Substitutions in a nanobody directed against the flagellar protein FliS

The target is the flagellar protein FliS: MSFAHNQAMSAYRTAAAQVPPNVAVVKLYDLAIRSIRLAIVSLGEGKVEDTYIAVNKACQVLRGLTSNLRFSPDNDMADTLKSTYVANMIALHTAFGKPDAARRYAQIAEGLLELRNAWADIAGMPRAKSLLQRSTSNAVRTPL

The starting nanobody, numbered sequentially along the chain, is: EVQLVESGGGLVQAGGSLRLSCVASGITIRRRIMAWYRQPPGNERDWVATIAGSLQSAADSVKGRFTVSRDNAKNTLYLQMNSLEPEDTATYYCWDHKGDIWGQGTLVTVSS

Predicted starting complex, target first:
Amino acid sequence: MSFAHNQAMSAYRTAAAQVPPNVAVVKLYDLAIRSIRLAIVSLGEGKVEDTYIAVNKACQVLRGLTSNLRFSPDNDMADTLKSTYVANMIALHTAFGKPDAARRYAQIAEGLLELRNAWADIAGMPRAKSLLQRSTSNAVRTPL
Amino acid sequence: EVQLVESGGGLVQAGGSLRLSCVASGITIRRRIMAWYRQPPGNERDWVATIAGSLQSAADSVKGRFTVSRDNAKNTLYLQMNSLEPEDTATYYCWDHKGDIWGQGTLVTVSS
């Protein structure tokens, strides 16, 4: 074990501690995921306009997250997140009206849930269960 | 220099209302993700509510009682607090996510 390795681990812990107000970000992810889930429900009910409105709300959240990224010359995490948010917005729009839209929406929501839980870990918040687990169990919805 | 300055705190009776203001300088708050946090005496800072564009989210403990809004012309974020309870007693802070900038806080005391 090296002194430099221990300093690197200390720097990571310090950076993580300096991001404690991530609750606000996690809650925005929850809003986006909830909107996608509403799109799935609305689609299953044949409510095309409600599906579109729900998809647009999810995209509005992702756009807000994109425009509020903290870019740093020292790391590329914000660049990676920007690419991910943009890809998810495109995927949401591309899925609308397709025969497999509900499955695509579920896959997008699952990917966002993985990111949400990564942020929740940093923020000291509980992890949320996947759509498949929530759908299969039909149990009480897990809050954030 | 970027600054957030909270105001509007004070002493209020339970059941009362207050509106907190957070005036921003050095940044334009339009379309920014901004939030309110509060720190009760002797406790850690807790999330209260977030605004992102026209969308907002609030902690369960204040949902339905507190509303976040902004006035882009005045570059000001607001927290409208209704039906205040003694448990709402705290120093309230405004936070800008992108810049990771905090205000100095404004004290709210809710008496029974």

All structures and binding outcomes described here are computational predictions, not experimental measurements.

1. The first step makes p.Arg32Tyr in CDR1 of the starting design, the initial baseline, where the arginine only grazes target Asn68. The variant is predicted to bind more weakly and is set aside. It cannot be placed reliably on FliS, and so marginal an original contact does not explain the loss.

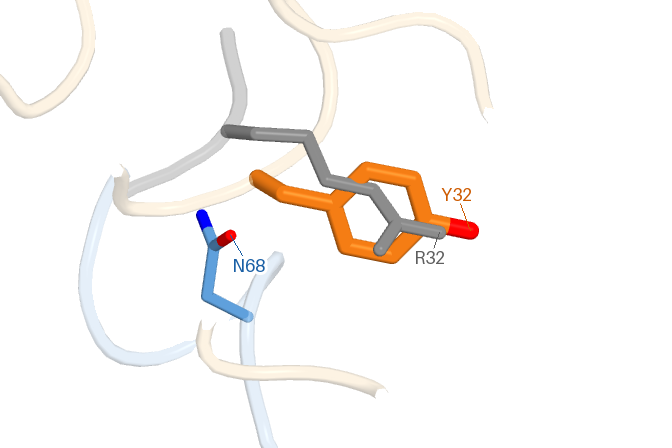
Substitution p.Arg32Tyr superimposed on the baseline pose, with the old side chain gray, the new one orange and target Asn68 blue. Throughout, dashed lines are the polar contacts of just the one model drawn; the text counts only contacts that most of the models share.

2. In CDR3, p.Gly99Phe is combined with p.Asp100Gln. Gly99 has no persistent partner, whereas Asp100 rests against target Arg70 and forms a salt bridge with it. The pair is predicted to be very harmful and is dropped. No dependable pose emerges; losing the charge pair is a plausible cause, as is stiffening the loop by replacing glycine.

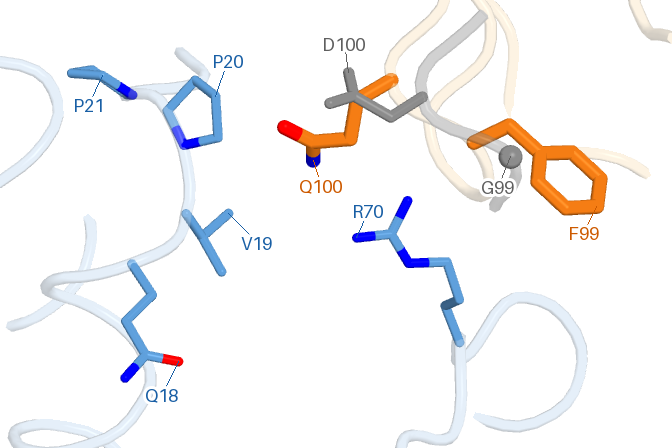
Substitutions p.Gly99Phe and p.Asp100Gln with target Pro20, Pro21 and Arg70.

3. Here p.Asp100Gln accompanies p.Arg31His, altering both the partner of target Arg70 and a CDR1 residue whose backbone hydrogen-bonds to target Asn68. Weaker binding is predicted, and the baseline stands. The placement is again uncertain. Both losses involving Gln100 are consistent with a useful salt bridge, although neither isolates it.

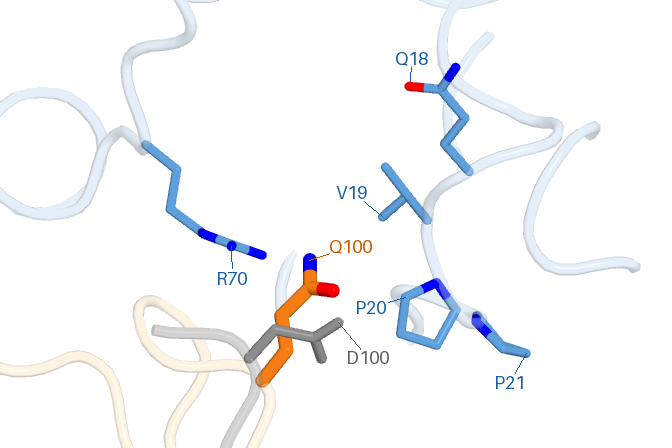
Substitution p.Asp100Gln with target Gln18, Val19, Pro20, Pro21 and Arg70.

4. This step pairs p.Ala52Leu in CDR2 with p.Gly99Phe. Ala52 lies against target Leu28, while Gly99 makes no lasting contact. The variant is predicted to bind more tightly, and both substitutions enter the baseline. Leu52 retains Leu28 and reaches Val61 and Gly64 on the target's helices; Phe99 finds no steady partner. Binder Leu55 also gains target Val61, while binder Asp100 stops packing against target Arg70. Fuller coverage of a nonpolar patch is the likely benefit, though the two contributions cannot be separated.

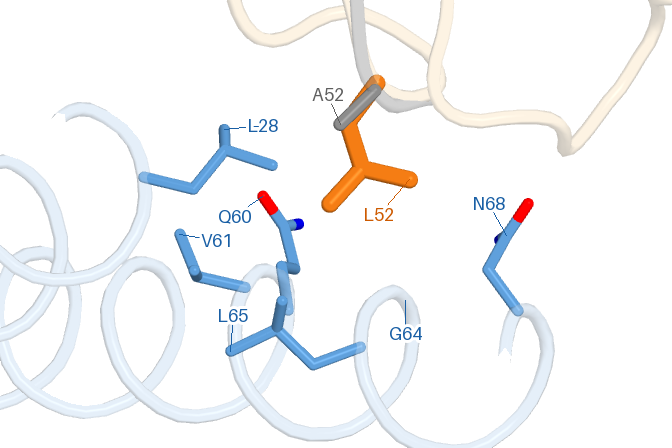
Substitution p.Ala52Leu with target Leu28, Val61, Gly64 and Leu65.

5. Next come p.Arg31Lys and p.Leu52His. The Arg31 backbone bonds to target Asn68, and Leu52 covers target Leu28, Val61 and Gly64. Predicted binding is much weaker, so neither is kept. Without a trustworthy pose the cause is conjectural, but a polar imidazole probably suits this patch poorly, whereas lysine at least preserves arginine's charge.

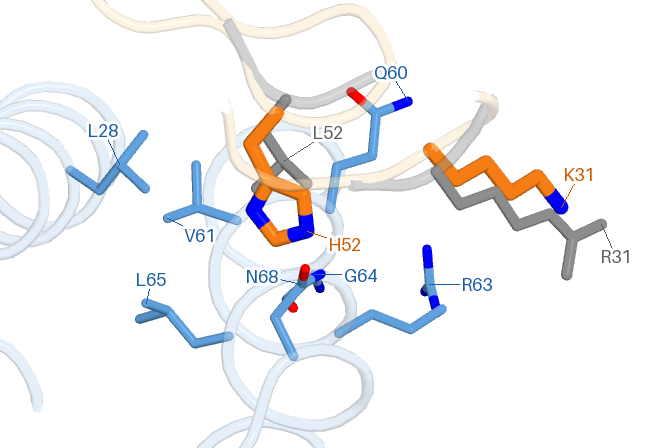
Substitutions p.Arg31Lys and p.Leu52His overlaid on the baseline pose, with target Leu28, Val61, Gly64 and Asn68.

6. Substitutions p.Leu55Asp and p.Lys98Gln alter CDR2 and CDR3. Leu55 touches target Leu31, Lys57, Gln60 and Val61; Lys98 lies against target Asn68 and bonds through its backbone to target Arg70. The combination is predicted to be harmful and is discarded. Asp55 keeps Leu31 and forms a salt bridge with Lys57, but loses Gln60 and Val61. Gln98 meets target Asn68 and Leu69, hydrogen-bonding to the latter's backbone. The new polar interactions may not repay the lost packing.

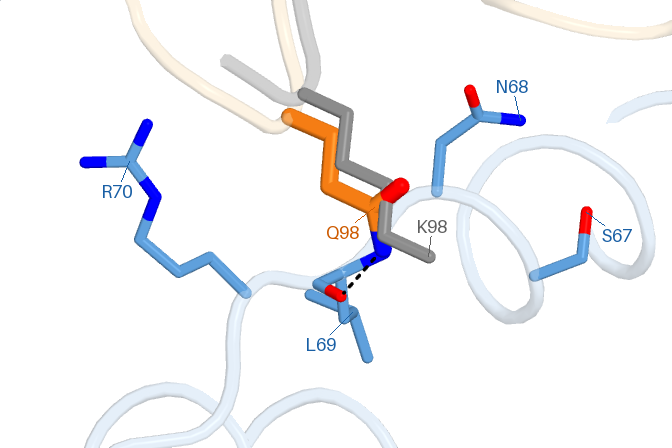
Substitution p.Lys98Gln with target Ser67, Asn68, Leu69 and Arg70.

7. Aromatic rings are introduced by p.Arg31Tyr, at the backbone bond to target Asn68, and p.Leu52Phe, over target Leu28, Val61 and Gly64. The variant is predicted to bind far more weakly, leaving the baseline unchanged. Its position on FliS is unresolved. Phenylalanine may be too bulky for the space leucine occupies, but Tyr31 could also be responsible.

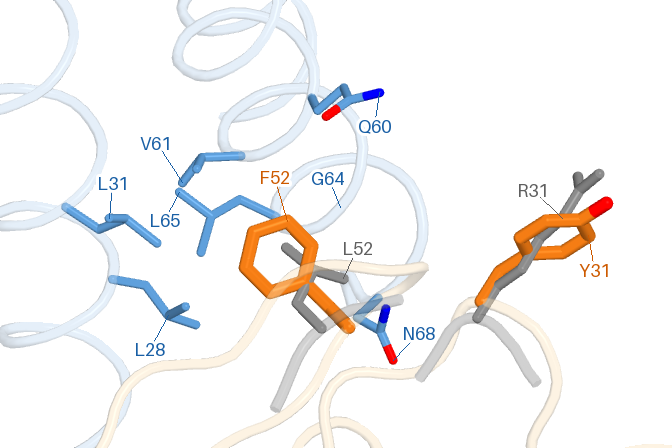
Substitutions p.Arg31Tyr and p.Leu52Phe with target Leu28, Val61, Gly64 and Asn68.

8. In CDR3, p.Trp95Gln and p.His97Gly replace a tryptophan resting on target Ala24 and a histidine contacting target Val25 and Asn68. Together they are predicted to be helpful and are carried forward. Gln95 only brushes target Asn22 and Ala24, the Gly97 backbone hydrogen-bonds to Asn22, and binder Phe99 now meets target Arg70. Binder Ile33, Trp47 and Leu52 lose target Leu65, Ala24 and Val61, respectively. Removing bulk may let CDR3 settle more favorably, though neither substitution can be credited alone.

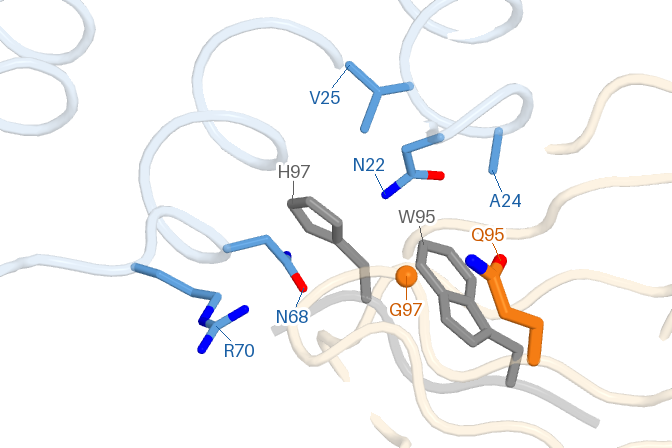
Substitutions p.Trp95Gln and p.His97Gly with target Asn22, Ala24, Val25 and Asn68.

9. This step applies p.Gln95Asn and p.Lys98Tyr. Gln95 lightly touches target Asn22 and Ala24, and Lys98 sits against target Asn68. Much weaker binding is predicted, and the baseline is retained. Asn95 has no stable contact, while Tyr98 spreads over target Asn68, Leu69 and Arg70. These contacts do not readily explain so large a loss.

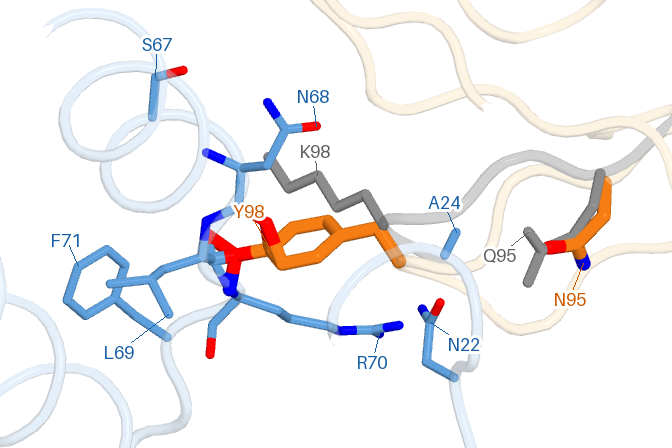
Substitutions p.Gln95Asn and p.Lys98Tyr with target Asn22, Ala24, Asn68, Leu69 and Arg70.

10. Substitution p.Arg32Leu is made with p.Leu52Glu. Arg32 skims target Asn68, and Leu52 contacts target Leu28 and Gly64. The pair is predicted to be strongly harmful and is not adopted. No reliable arrangement is obtained. Burying a carboxylate on a nonpolar surface would probably be costly, although Leu32 may contribute.

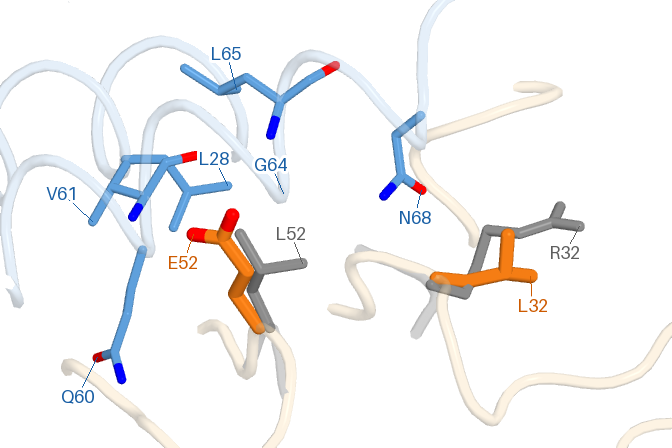
Substitutions p.Arg32Leu and p.Leu52Glu superimposed on the baseline pose, with target Leu28, Gly64 and Asn68.

11. The adjacent substitutions p.Lys98Tyr and p.Phe99Asp replace residues lying against target Asn68 and Arg70, respectively. This variant is predicted to bind much more weakly, so the baseline persists. Tyr98 again covers target Asn68, Leu69 and Arg70, and Asp99 forms a salt bridge with Arg70. The recurrence of Tyr98 suggests that a ring is poorly accommodated there, but losing the phenylalanine's packing may also matter.

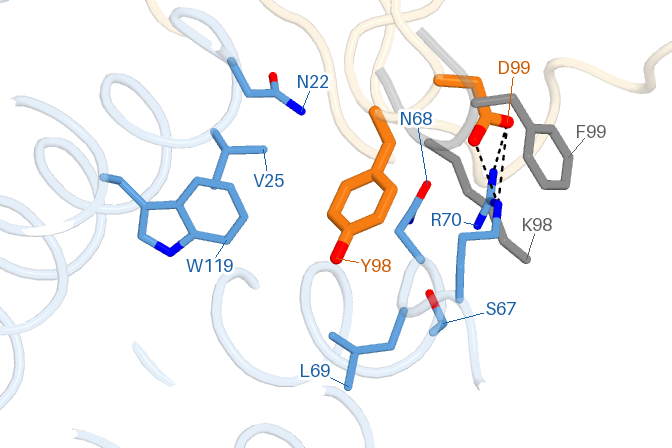
Substitutions p.Lys98Tyr and p.Phe99Asp with target Asn68, Leu69 and Arg70.

12. A single substitution, p.Arg32Asp, reverses the charge of a residue in glancing contact with target Asn68. Tighter binding is predicted, and the variant becomes the baseline. Asp32 remains equally peripheral, but binder Lys98 gains a hydrogen bond to the backbone of target Ser67. The benefit therefore seems indirect, perhaps arising through the conformation of CDR1.

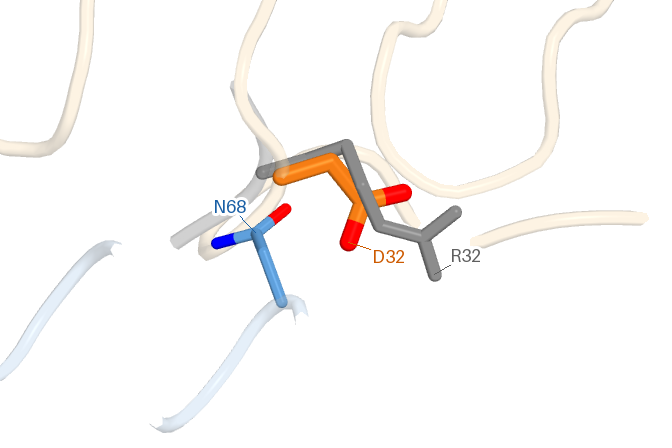
Substitution p.Arg32Asp beside target Asn68.

13. Now p.Asp32Ser is joined to p.Lys98Tyr. Asp32 grazes target Asn68; Lys98 bonds to the backbone of target Ser67 and lies along target Asn68 and Arg70. The changes are predicted to be very harmful, and both are dropped. The pose is too uncertain to interpret. Every variant containing Tyr98 has fared much worse, though always alongside another substitution.

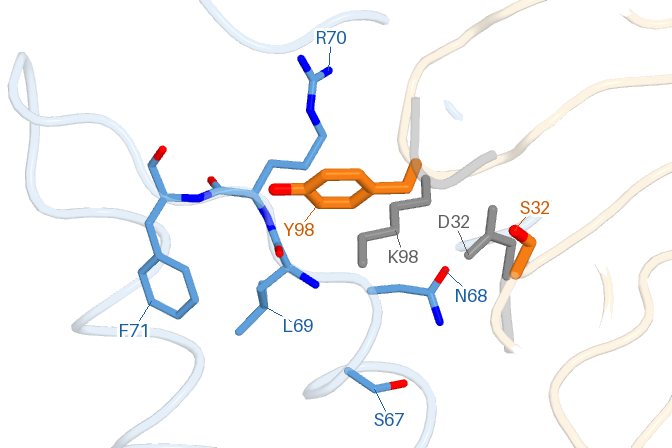
Substitutions p.Asp32Ser and p.Lys98Tyr overlaid on the baseline pose, with target Ser67, Asn68 and Arg70.

14. On its own, p.Asp32Thr replaces the aspartate that brushes target Asn68. The nanobody is predicted to bind far more weakly, so Asp32 stays. Thr32 makes the same faint contact, which leaves the loss unexplained. Its β-branched side chain may favor a different loop geometry.

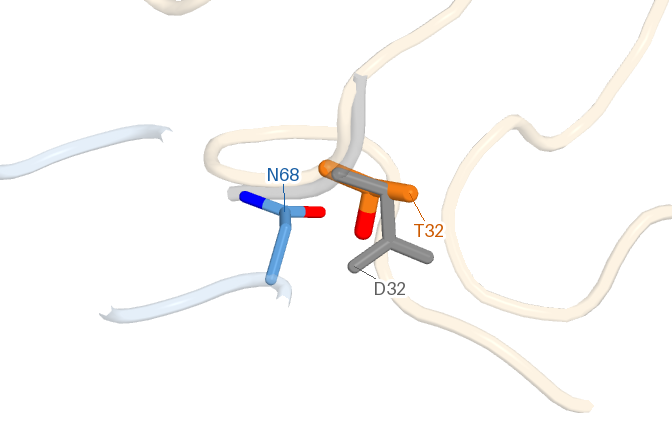
Substitution p.Asp32Thr beside target Asn68.

15. This step combines p.Asp32Asn, at the marginal contact with target Asn68, and p.Ser54Leu, at a CDR2 position without a steady partner. The pair is predicted to be harmless but brings no clear gain, and the baseline is kept. Asn32 still only grazes Asn68, and Leu54 makes no lasting contact. Unless the two effects cancel, the shape shared by aspartate and asparagine appears to matter more than negative charge.

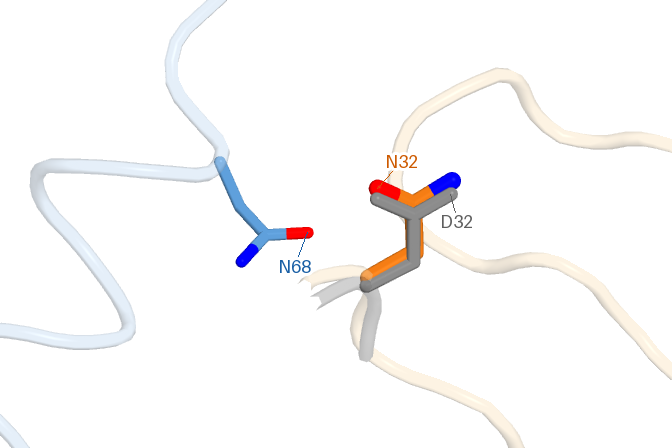
Substitution p.Asp32Asn beside target Asn68.

The best design overall is that of step 12, carrying p.Arg32Asp, p.Ala52Leu, p.Trp95Gln, p.His97Gly and p.Gly99Phe. It is predicted to bind much more tightly than the starting nanobody, and its interface is modelled with confidence.

Its sequence is: EVQLVESGGGLVQAGGSLRLSCVASGITIRRDIMAWYRQPPGNERDWVATILGSLQSAADSVKGRFTVSRDNAKNTLYLQMNSLEPEDTATYYCQDGKFDIWGQGTLVTVSS

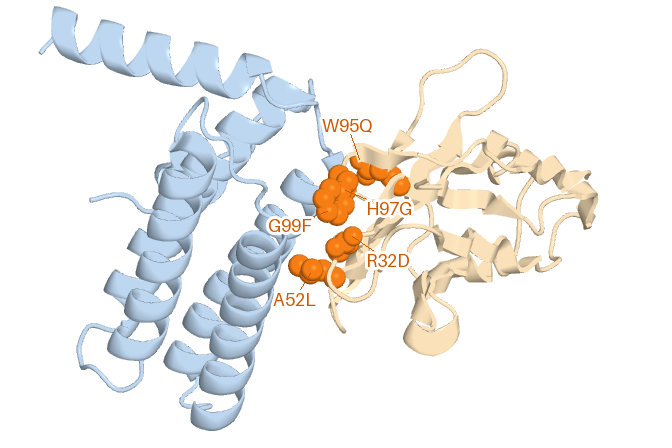
The final complex, with FliS pale blue, the nanobody pale orange and side chains that differ from the start as orange spheres.

Against the FliS helices, the predictions favor largely nonpolar side chains. Binder Leu52 covers target Leu28 and Gly64, with binder Ile33 and Thr50 also meeting Leu28, while binder Leu55 lies along target Lys57, Gln60 and Val61. The framework aromatics Tyr37 and Trp47 rest on target Val23, although these, like Ile33 and Thr50, are never varied.

Against the FliS loops, the favored design uses backbone hydrogen bonds, from binder Arg31 and Ile33 to target Asn68 and from binder Gly97 to target Asn22. Binder Lys98 reaches the backbone of target Ser67 and joins Phe99 against target Arg70, while binder Asp100 touches target Pro20. The predictions also prefer reduced bulk at binder positions 95 and 97 together, and aspartate or perhaps asparagine at 32.

They disfavor threonine and tyrosine at binder position 32. On the less direct evidence of paired substitutions, they also disfavor histidine, phenylalanine or glutamate at 52, tyrosine at 98, glutamine at 100, replacing Arg31, and trading the packing at 55 or 99 for a salt bridge.